The problem at this site was to hold a largely nonpolar, helical surface on a protein that is otherwise crowded with positive charge. The target was the small ribosomal subunit protein bS20 from bacteria, which binds ribosomal RNA. The patch in question offered small residues (Gly44, Ala48, Ala51, Ala87) and one larger greasy one (Leu83), with Glu45, Glu49, Gln52 and His80 supplying polar character. A binder here needed side chains that could cover alanines closely without burying a charge that had no partner. All structures and binding outcomes given here were computed, not measured in the laboratory.

Target, bS20: MANHRSAEKRHRQNLKRRARNRSARAEIRTTIKATLQSIKEGNGEKAAEKAQQATRLLDKGVSHGLVHRNAARRRISRLHRRLAQQAKE

The binder was a nanobody, a single antibody domain that reaches its target mainly through three loops, CDR1, CDR2 and CDR3. Its residues are numbered sequentially along the chain, not by an antibody scheme.

Starting nanobody: QVQLQESGGGLEQPGGSLRLSCATSGVKLYLFAIGWYRQAPGKQRELVATFEGYKTIKYADFVEGRFTISRDNAKNTVYLQMNGLRPEDTAVYYCHARRLFPIPGEPEDYWGQGTQVTVSS

Folding the sequences together gives this model.
Amino acid sequence: MANHRSAEKRHRQNLKRRARNRSARAEIRTTIKATLQSIKEGNGEKAAEKAQQATRLLDKGVSHGLVHRNAARRRISRLHRRLAQQAKE
Amino acid sequence: QVQLQESGGGLEQPGGSLRLSCATSGVKLYLFAIGWYRQAPGKQRELVATFEGYKTIKYADFVEGRFTISRDNAKNTVYLQMNGLRPEDTAVYYCHARRLFPIPGEPEDYWGQGTQVTVSS
Repeated sequence: MANHRSAEKRHRQNLKRRARNRSARAEIRTTIKATLQSIKEGNGEKAAEKAQQATRLLDKGVSHGLVHRNAARRRISRLHRRLAQQAKE
Repeated sequence: QVQLQESGGGLEQPGGSLRLSCATSGVKLYLFAIGWYRQAPGKQRELVATFEGYKTIKYADFVEGRFTISRDNAKNTVYLQMNGLRPEDTAVYYCHARRLFPIPGEPEDYWGQGTQVTVSS
């Protein structure tokens, strides 16, 4: 009897965690997309603001175990390079 | 290639004004934290005023509202308007730029050659 109640509580906690993690990952993707859109529009100032936000979200995602460290570093590096490339155009 | 060129220094009387300019090349200002440091003879280089991000500005306490940092994105130039000059403001003023978005293999910090500001006593 106690094992079934513990399993039910653990299952509910897992579902809640998955929802939070999905929302956090969606925010990362949305912010990166907004950054790239601002770059395409030639709005370097807005792109820089969004890129800082994306970098903070990716770093936070790594510390919370939502994003692999190497994947986050690659995404951040690629975003910074696109900012630099667009600024030279 | 990032380059910083200061100008606008000179000799002034106490209470006078100067405007320093930092012309940048090879960069867009929104990618850098750009500002001003100064170094008096025999002292360590110290922050005067800087953009910490694109919009955020920080001033050293000794500025006491006398200096204003600004920028002109079209000219890729950052300015330091210096009012109410005092003899203790005498120093070489350096433009400094730090990448807000580091790129592996490139320097993160850049310095100009400096411009002398002298305030007579």

In the starting model, CDR1 placed Lys28 against the target's Ala87, Tyr30 against Gly44, Glu45 and Ala48, and Leu31 against Leu83. In CDR2, Tyr54 packed on and hydrogen-bonded to Glu45, while Lys55 formed a salt bridge with Glu49. Asn73, in the framework, also hydrogen-bonded to Glu45. In CDR3, Phe101 covered Ala48, Ala51, Gln52, His80 and Leu83, and the backbone of Pro102 hydrogen-bonded to His80. Each trial changed the incumbent, the best design so far, and a substitution was carried forward only if it was predicted to improve on it.

Trial 1 was Y30D, in CDR1. Once Y30D was introduced, the nanobody was predicted to become a much weaker binder. The incumbent's Tyr30 lay over the target's Gly44, Glu45 and Ala48. With Asp30 the model gave no placement reliable enough to read contacts from. A likely reason is charge: aspartate is negative, as is the neighboring Glu45, and it lacks the aromatic ring that had covered this spot. Tyr30 was retained.

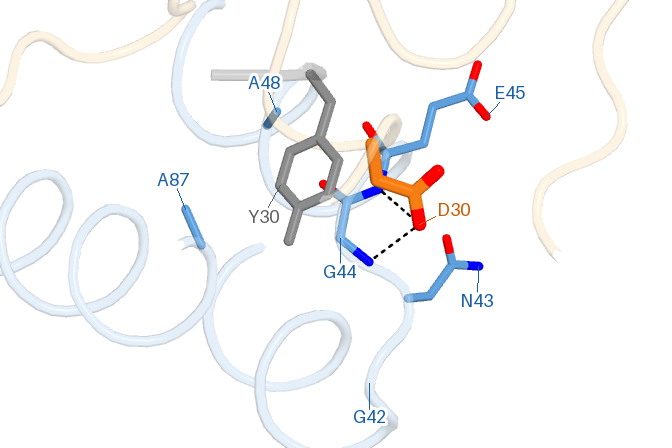
Close-up of Y30D, with the old side chain in gray, the new one in orange, and the target's Gly42, Asn43, Gly44, Glu45, Ala48 and Ala87 in blue. Each close-up shows one of several predicted models, with close polar atoms joined by dashes; the text follows the consensus of the predictions, so the two can differ.

Trial 2 was F101W, in CDR3. Assuming the nanobody acquired F101W, its complex with the target was predicted to be far less stable. Phe101 had the broadest contact of any binder residue, touching the target's Ala48, Ala51, Gln52, His80 and Leu83. Trp101 could not be placed with confidence, so its contacts are unknown. Both side chains are aromatic and largely nonpolar, which makes size the plainest suspect: tryptophan may have been too large for the space phenylalanine filled. Phe101 stayed.

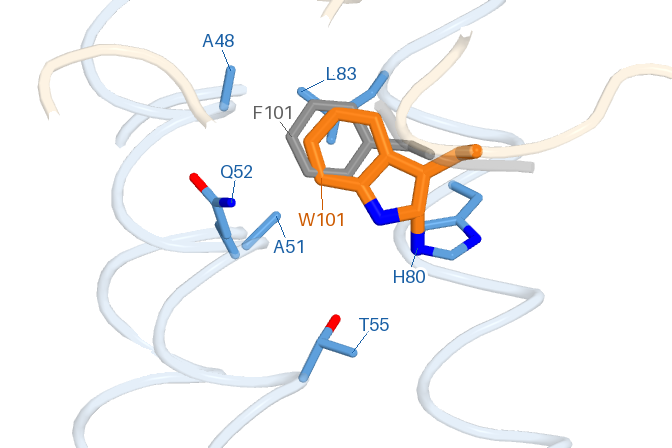
Close-up of F101W beside the target's Ala48, Ala51, Gln52, Thr55, His80 and Leu83.

Trial 3 was P104D, further along CDR3. Provided P104D was present, the nanobody's hold on the target was predicted to tighten. The contacts did not explain this. Pro104 had made only a marginal approach to the target's Ser77, and Asp104 showed no lasting contact at all. One inference is that a negative charge was welcome near a strongly basic protein, with Arg81 close by, even without a defined partner. P104D was carried forward, and the incumbent now had Asp104.

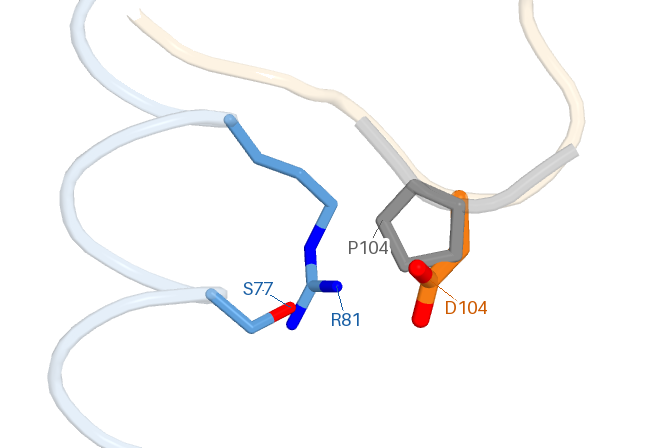
Close-up of P104D, with the target's Ser77 and Arg81 drawn.

Trial 4 was K55N, in CDR2. For the nanobody carrying K55N, association with the target was predicted to be on par with the incumbent. Lys55 had bridged to the target's Glu49 in the starting model, but in the incumbent it held no steady contact, and neither did Asn55. Exchanging a positive side chain for a neutral one probably mattered little because neither was engaged. With no predicted gain, Lys55 remained.

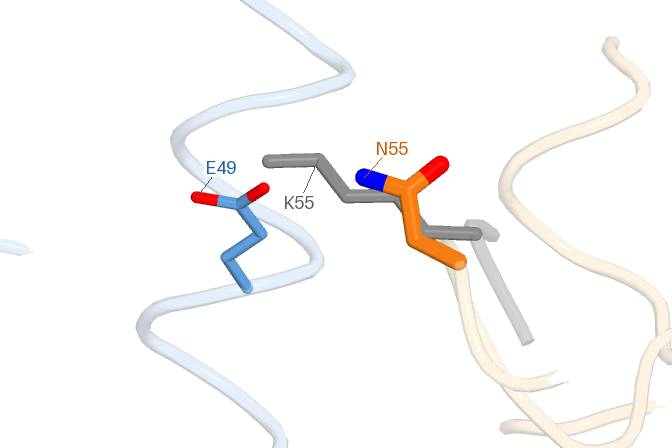
Close-up of K55N, with the target's Glu49 drawn.

Trial 5 returned to the center of CDR3 with F101R. Versus the incumbent, F101R was predicted to bind far worse. Phe101 still covered the target's Ala48, Ala51, Gln52, His80 and Leu83, whereas Arg101 had no trustworthy placement. The likely reason is that arginine brought a positive charge to a mostly nonpolar spot on an already basic protein. Phe101 stayed again.

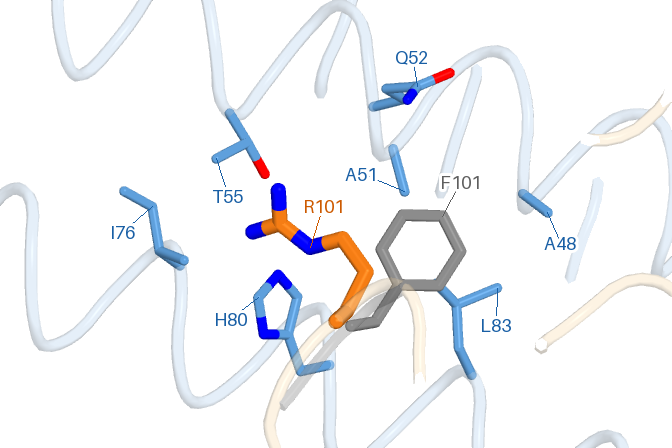
Close-up of F101R, the variant laid onto the earlier design's pose, with the target's Ala48, Ala51, Gln52, Thr55, Ile76, His80 and Leu83 drawn.

Trial 6 was P102G, next to that phenylalanine. Once P102G was introduced, the nanobody was predicted to become a weaker binder. The backbone of Pro102 had hydrogen-bonded to the target's His80, and Gly102 kept only a glancing contact there. Glycine has no side chain, so the loss of proline's nonpolar bulk may have let this stretch settle less well. Pro102 was kept.

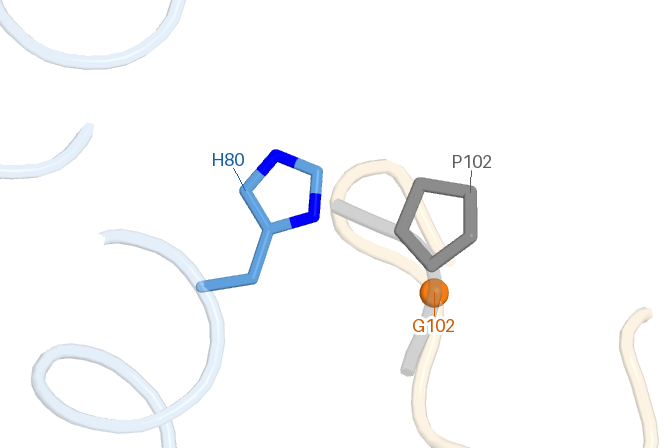
Close-up of P102G, with the target's His80 drawn.

Trial 7 was I103Y, also in CDR3. Assuming the nanobody acquired I103Y, its complex with the target was predicted to be more stable. Ile103 had only brushed the target's Ala84. Tyr103 packed against Ser77, His80, Arg81 and Ala84, and the backbone of Asp104 now hydrogen-bonded to Ser77 and Arg81. In exchange, Tyr54 and Asn73 let go of Glu45. The large aromatic ring probably gave this end of CDR3 the reach and surface that isoleucine lacked. I103Y was carried forward alongside P104D.

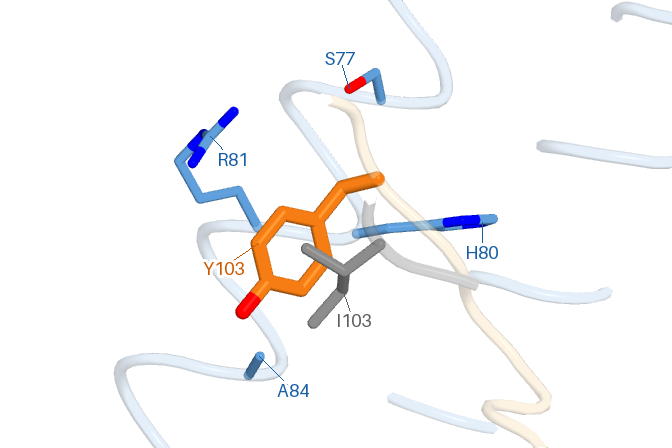
Close-up of I103Y, with the target's Ser77, His80, Arg81 and Ala84 drawn.

Trial 8 was D104S, at the CDR3 position already changed once. Provided D104S was present, the nanobody's hold on the target was predicted to loosen. In the incumbent, Asp104 formed a salt bridge with the target's Arg73, and its backbone hydrogen-bonded to Ser77 and Arg81. Ser104 kept no steady contact. Serine is polar but uncharged, so it could not replace the salt bridge, which probably contributed to the loss. Asp104 stayed.

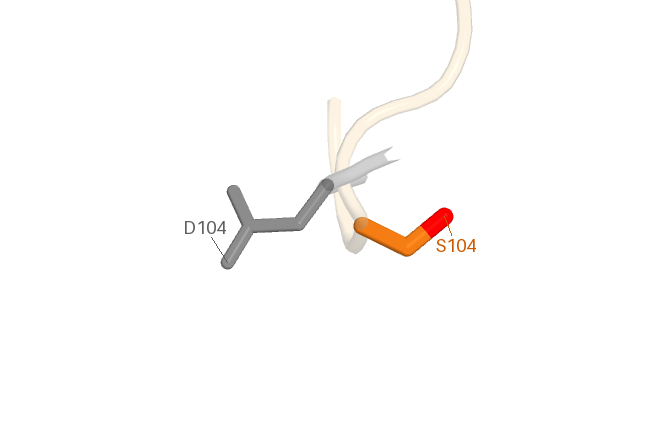
Close-up of D104S, the old binder laid onto the new pose, with no target residue close enough to be drawn.

Trial 9 was Y103H. For the nanobody carrying Y103H, association with the target was predicted to be disfavored relative to the incumbent. Tyr103 had touched the target's Ser77, His80, Arg81 and Ala84; His103 touched only Ala84. The backbone hydrogen bonds from Asp104 to Ser77 and Arg81 disappeared as well, while Tyr54 and Asn73 regained Glu45. Histidine is aromatic but smaller, and it probably covered too little of the surface. Tyr103 was kept.

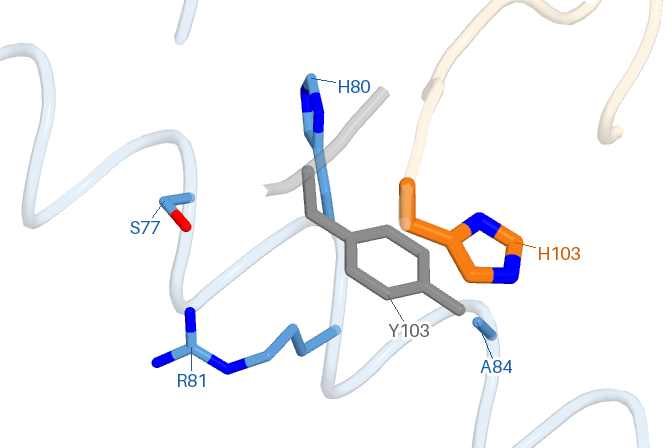
Close-up of Y103H, with the target's Ser77, His80, Arg81 and Ala84 drawn.

Trial 10 moved to CDR1 with K28W. Versus the incumbent, K28W was predicted to bind far worse. Lys28 had rested on the target's Ala87 alone. Trp28 reached Ile39, Gly42, Gly44 and Ala87, although Tyr30 no longer touched Ala48. By contact alone this looked like a gain, so the contacts do not explain the large predicted loss. Lys28 remained.

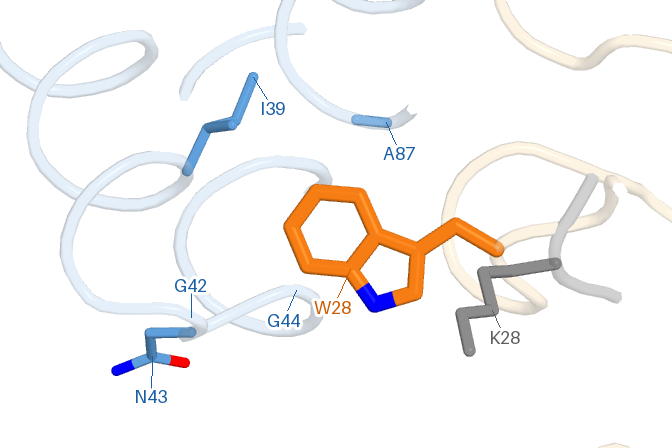
Close-up of K28W, with the target's Ile39, Gly42, Asn43, Gly44 and Ala87 drawn.

Trial 11 was L31I, also in CDR1. Once L31I was introduced, the nanobody was predicted to become a much weaker binder. Leu31 had packed on the target's Leu83, while Ile31 met Ala87 instead. Lys28 and Tyr30 also gained contacts with Ala87, and Tyr54 with Glu45, but Tyr103 lost Ser77 and the Asp104 backbone lost its bonds to Ser77 and Arg81. Leucine and isoleucine are equally greasy and equal in size, so the difference probably lay in the shape of the side chain. Leu31 stayed.

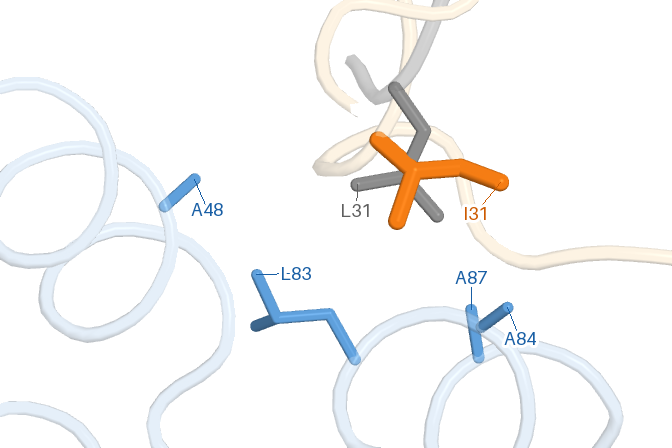
Close-up of L31I, with the target's Ala48, Leu83, Ala84 and Ala87 drawn.

Trial 12 was P102D, in CDR3. Assuming the nanobody acquired P102D, its complex with the target was predicted to be far less stable. The backbone hydrogen bond to the target's His80 survived the change. Tyr54 gained contacts with Glu45 and Glu49, and Asn73 regained its bond to Glu45, yet Tyr103 lost Ser77 and the Asp104 backbone lost Ser77 and Arg81. Aspartate, like glycine before it, lacks proline's nonpolar ring, which may be what this position needs. Pro102 was kept.

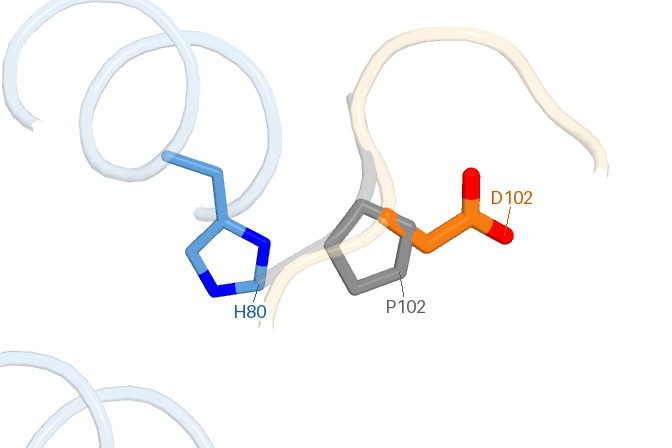
Close-up of P102D, with the target's His80 drawn.

Trial 13 was L29F, in CDR1. Provided L29F was present, the nanobody's hold on the target was predicted to tighten. Neither Leu29 nor Phe29 held a steady contact with the target, and the one recorded change was a loss, that of Tyr30 against Ala48. The contacts therefore leave the gain unexplained. The larger aromatic side chain may have acted indirectly, through the loop itself. L29F was carried forward, joining I103Y and P104D.

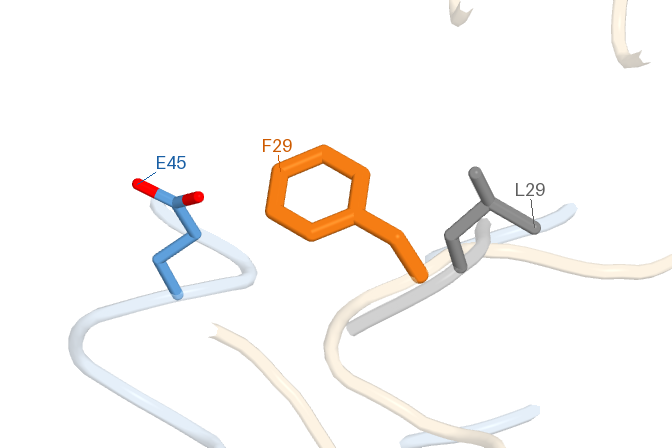
Close-up of L29F, with the target's Glu45 drawn.

Trial 14 was L31F. For the nanobody carrying L31F, association with the target was predicted to be disfavored relative to the incumbent. Leu31 had touched only the target's Leu83. Phe31 packed on Ala47, Ala48, Leu83 and Ala87, and the backbone of Phe101 gained a hydrogen bond to His80. More contact did not mean a better prediction; the extra bulk may have cost more than it returned. Leu31 stayed.

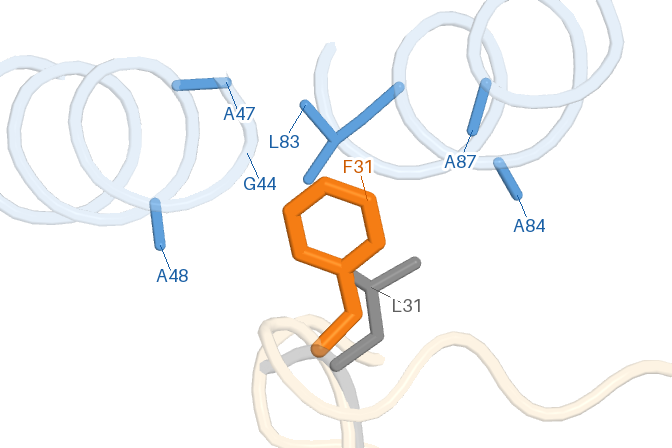
Close-up of L31F, with the target's Gly44, Ala47, Ala48, Leu83, Ala84 and Ala87 drawn.

Trial 15 was L31T. Versus the incumbent, L31T was predicted to bind far worse. Thr31 still packed on the target's Leu83, as Leu31 had. Threonine is smaller and carries a polar hydroxyl, so it was probably a poorer match for a greasy neighbor. Leu31 was retained.

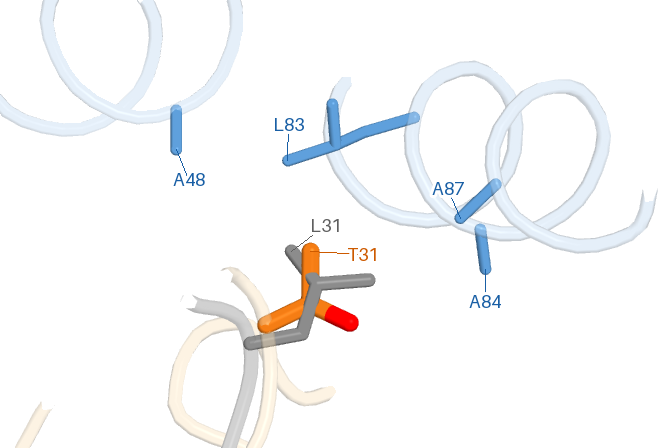
Close-up of L31T, with the target's Ala48, Leu83, Ala84 and Ala87 drawn.

Trial 16 was L31G. Once L31G was introduced, the nanobody was predicted to become a much weaker binder. Leu31 had its contact with the target's Leu83, but the variant could not be positioned reliably. Glycine offers no side chain to fill the space, which is the likely reason. Leu31 stayed in place.

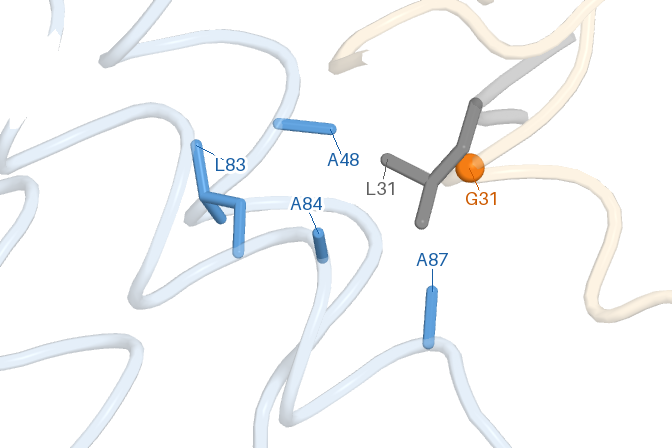
Close-up of L31G, with the target's Ala48, Leu83, Ala84 and Ala87 drawn.

The overall best design was the incumbent from trial 13, carrying L29F, I103Y and P104D. It was predicted to bind far better than the starting nanobody, though its modelled interface deserves only moderate confidence.

Best nanobody: QVQLQESGGGLEQPGGSLRLSCATSGVKFYLFAIGWYRQAPGKQRELVATFEGYKTIKYADFVEGRFTISRDNAKNTVYLQMNGLRPEDTAVYYCHARRLFPYDGEPEDYWGQGTQVTVSS

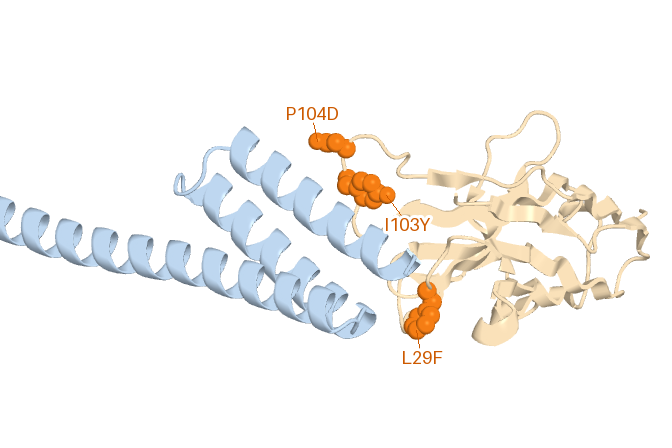
The whole final complex, with the target in pale blue, the binder in pale orange, and the side chains that differ from the start shown as orange spheres.

For this patch of bS20, the predictions favored a compact nonpolar core with a negative charge at its edge. Position 101 carried the widest contact and favored phenylalanine over both the larger tryptophan and the charged arginine. Position 31 favored leucine, facing the target's Leu83; isoleucine, phenylalanine, threonine and glycine were all predicted to be worse, so both size and shape seem to matter there. Position 30 favored tyrosine over aspartate beside Glu45, the only alternative examined. Position 102 favored proline over glycine and aspartate, and keeping the backbone bond to His80 was not enough by itself. Position 103 favored a tyrosine broad enough to span Ser77, His80, Arg81 and Ala84. Position 104 favored aspartate over proline and serine, near the target's Arg73 and Arg81.

Other lessons are less certain. Phenylalanine at position 29 was favored without touching the target, and lysine at 28 was favored over tryptophan for reasons the contacts do not show. Position 55 appeared indifferent to lysine or asparagine. The predictions advise against a negative charge beside Glu45, a positive charge in the pocket of Phe101, and added bulk at 28 or 31 merely to collect more contacts.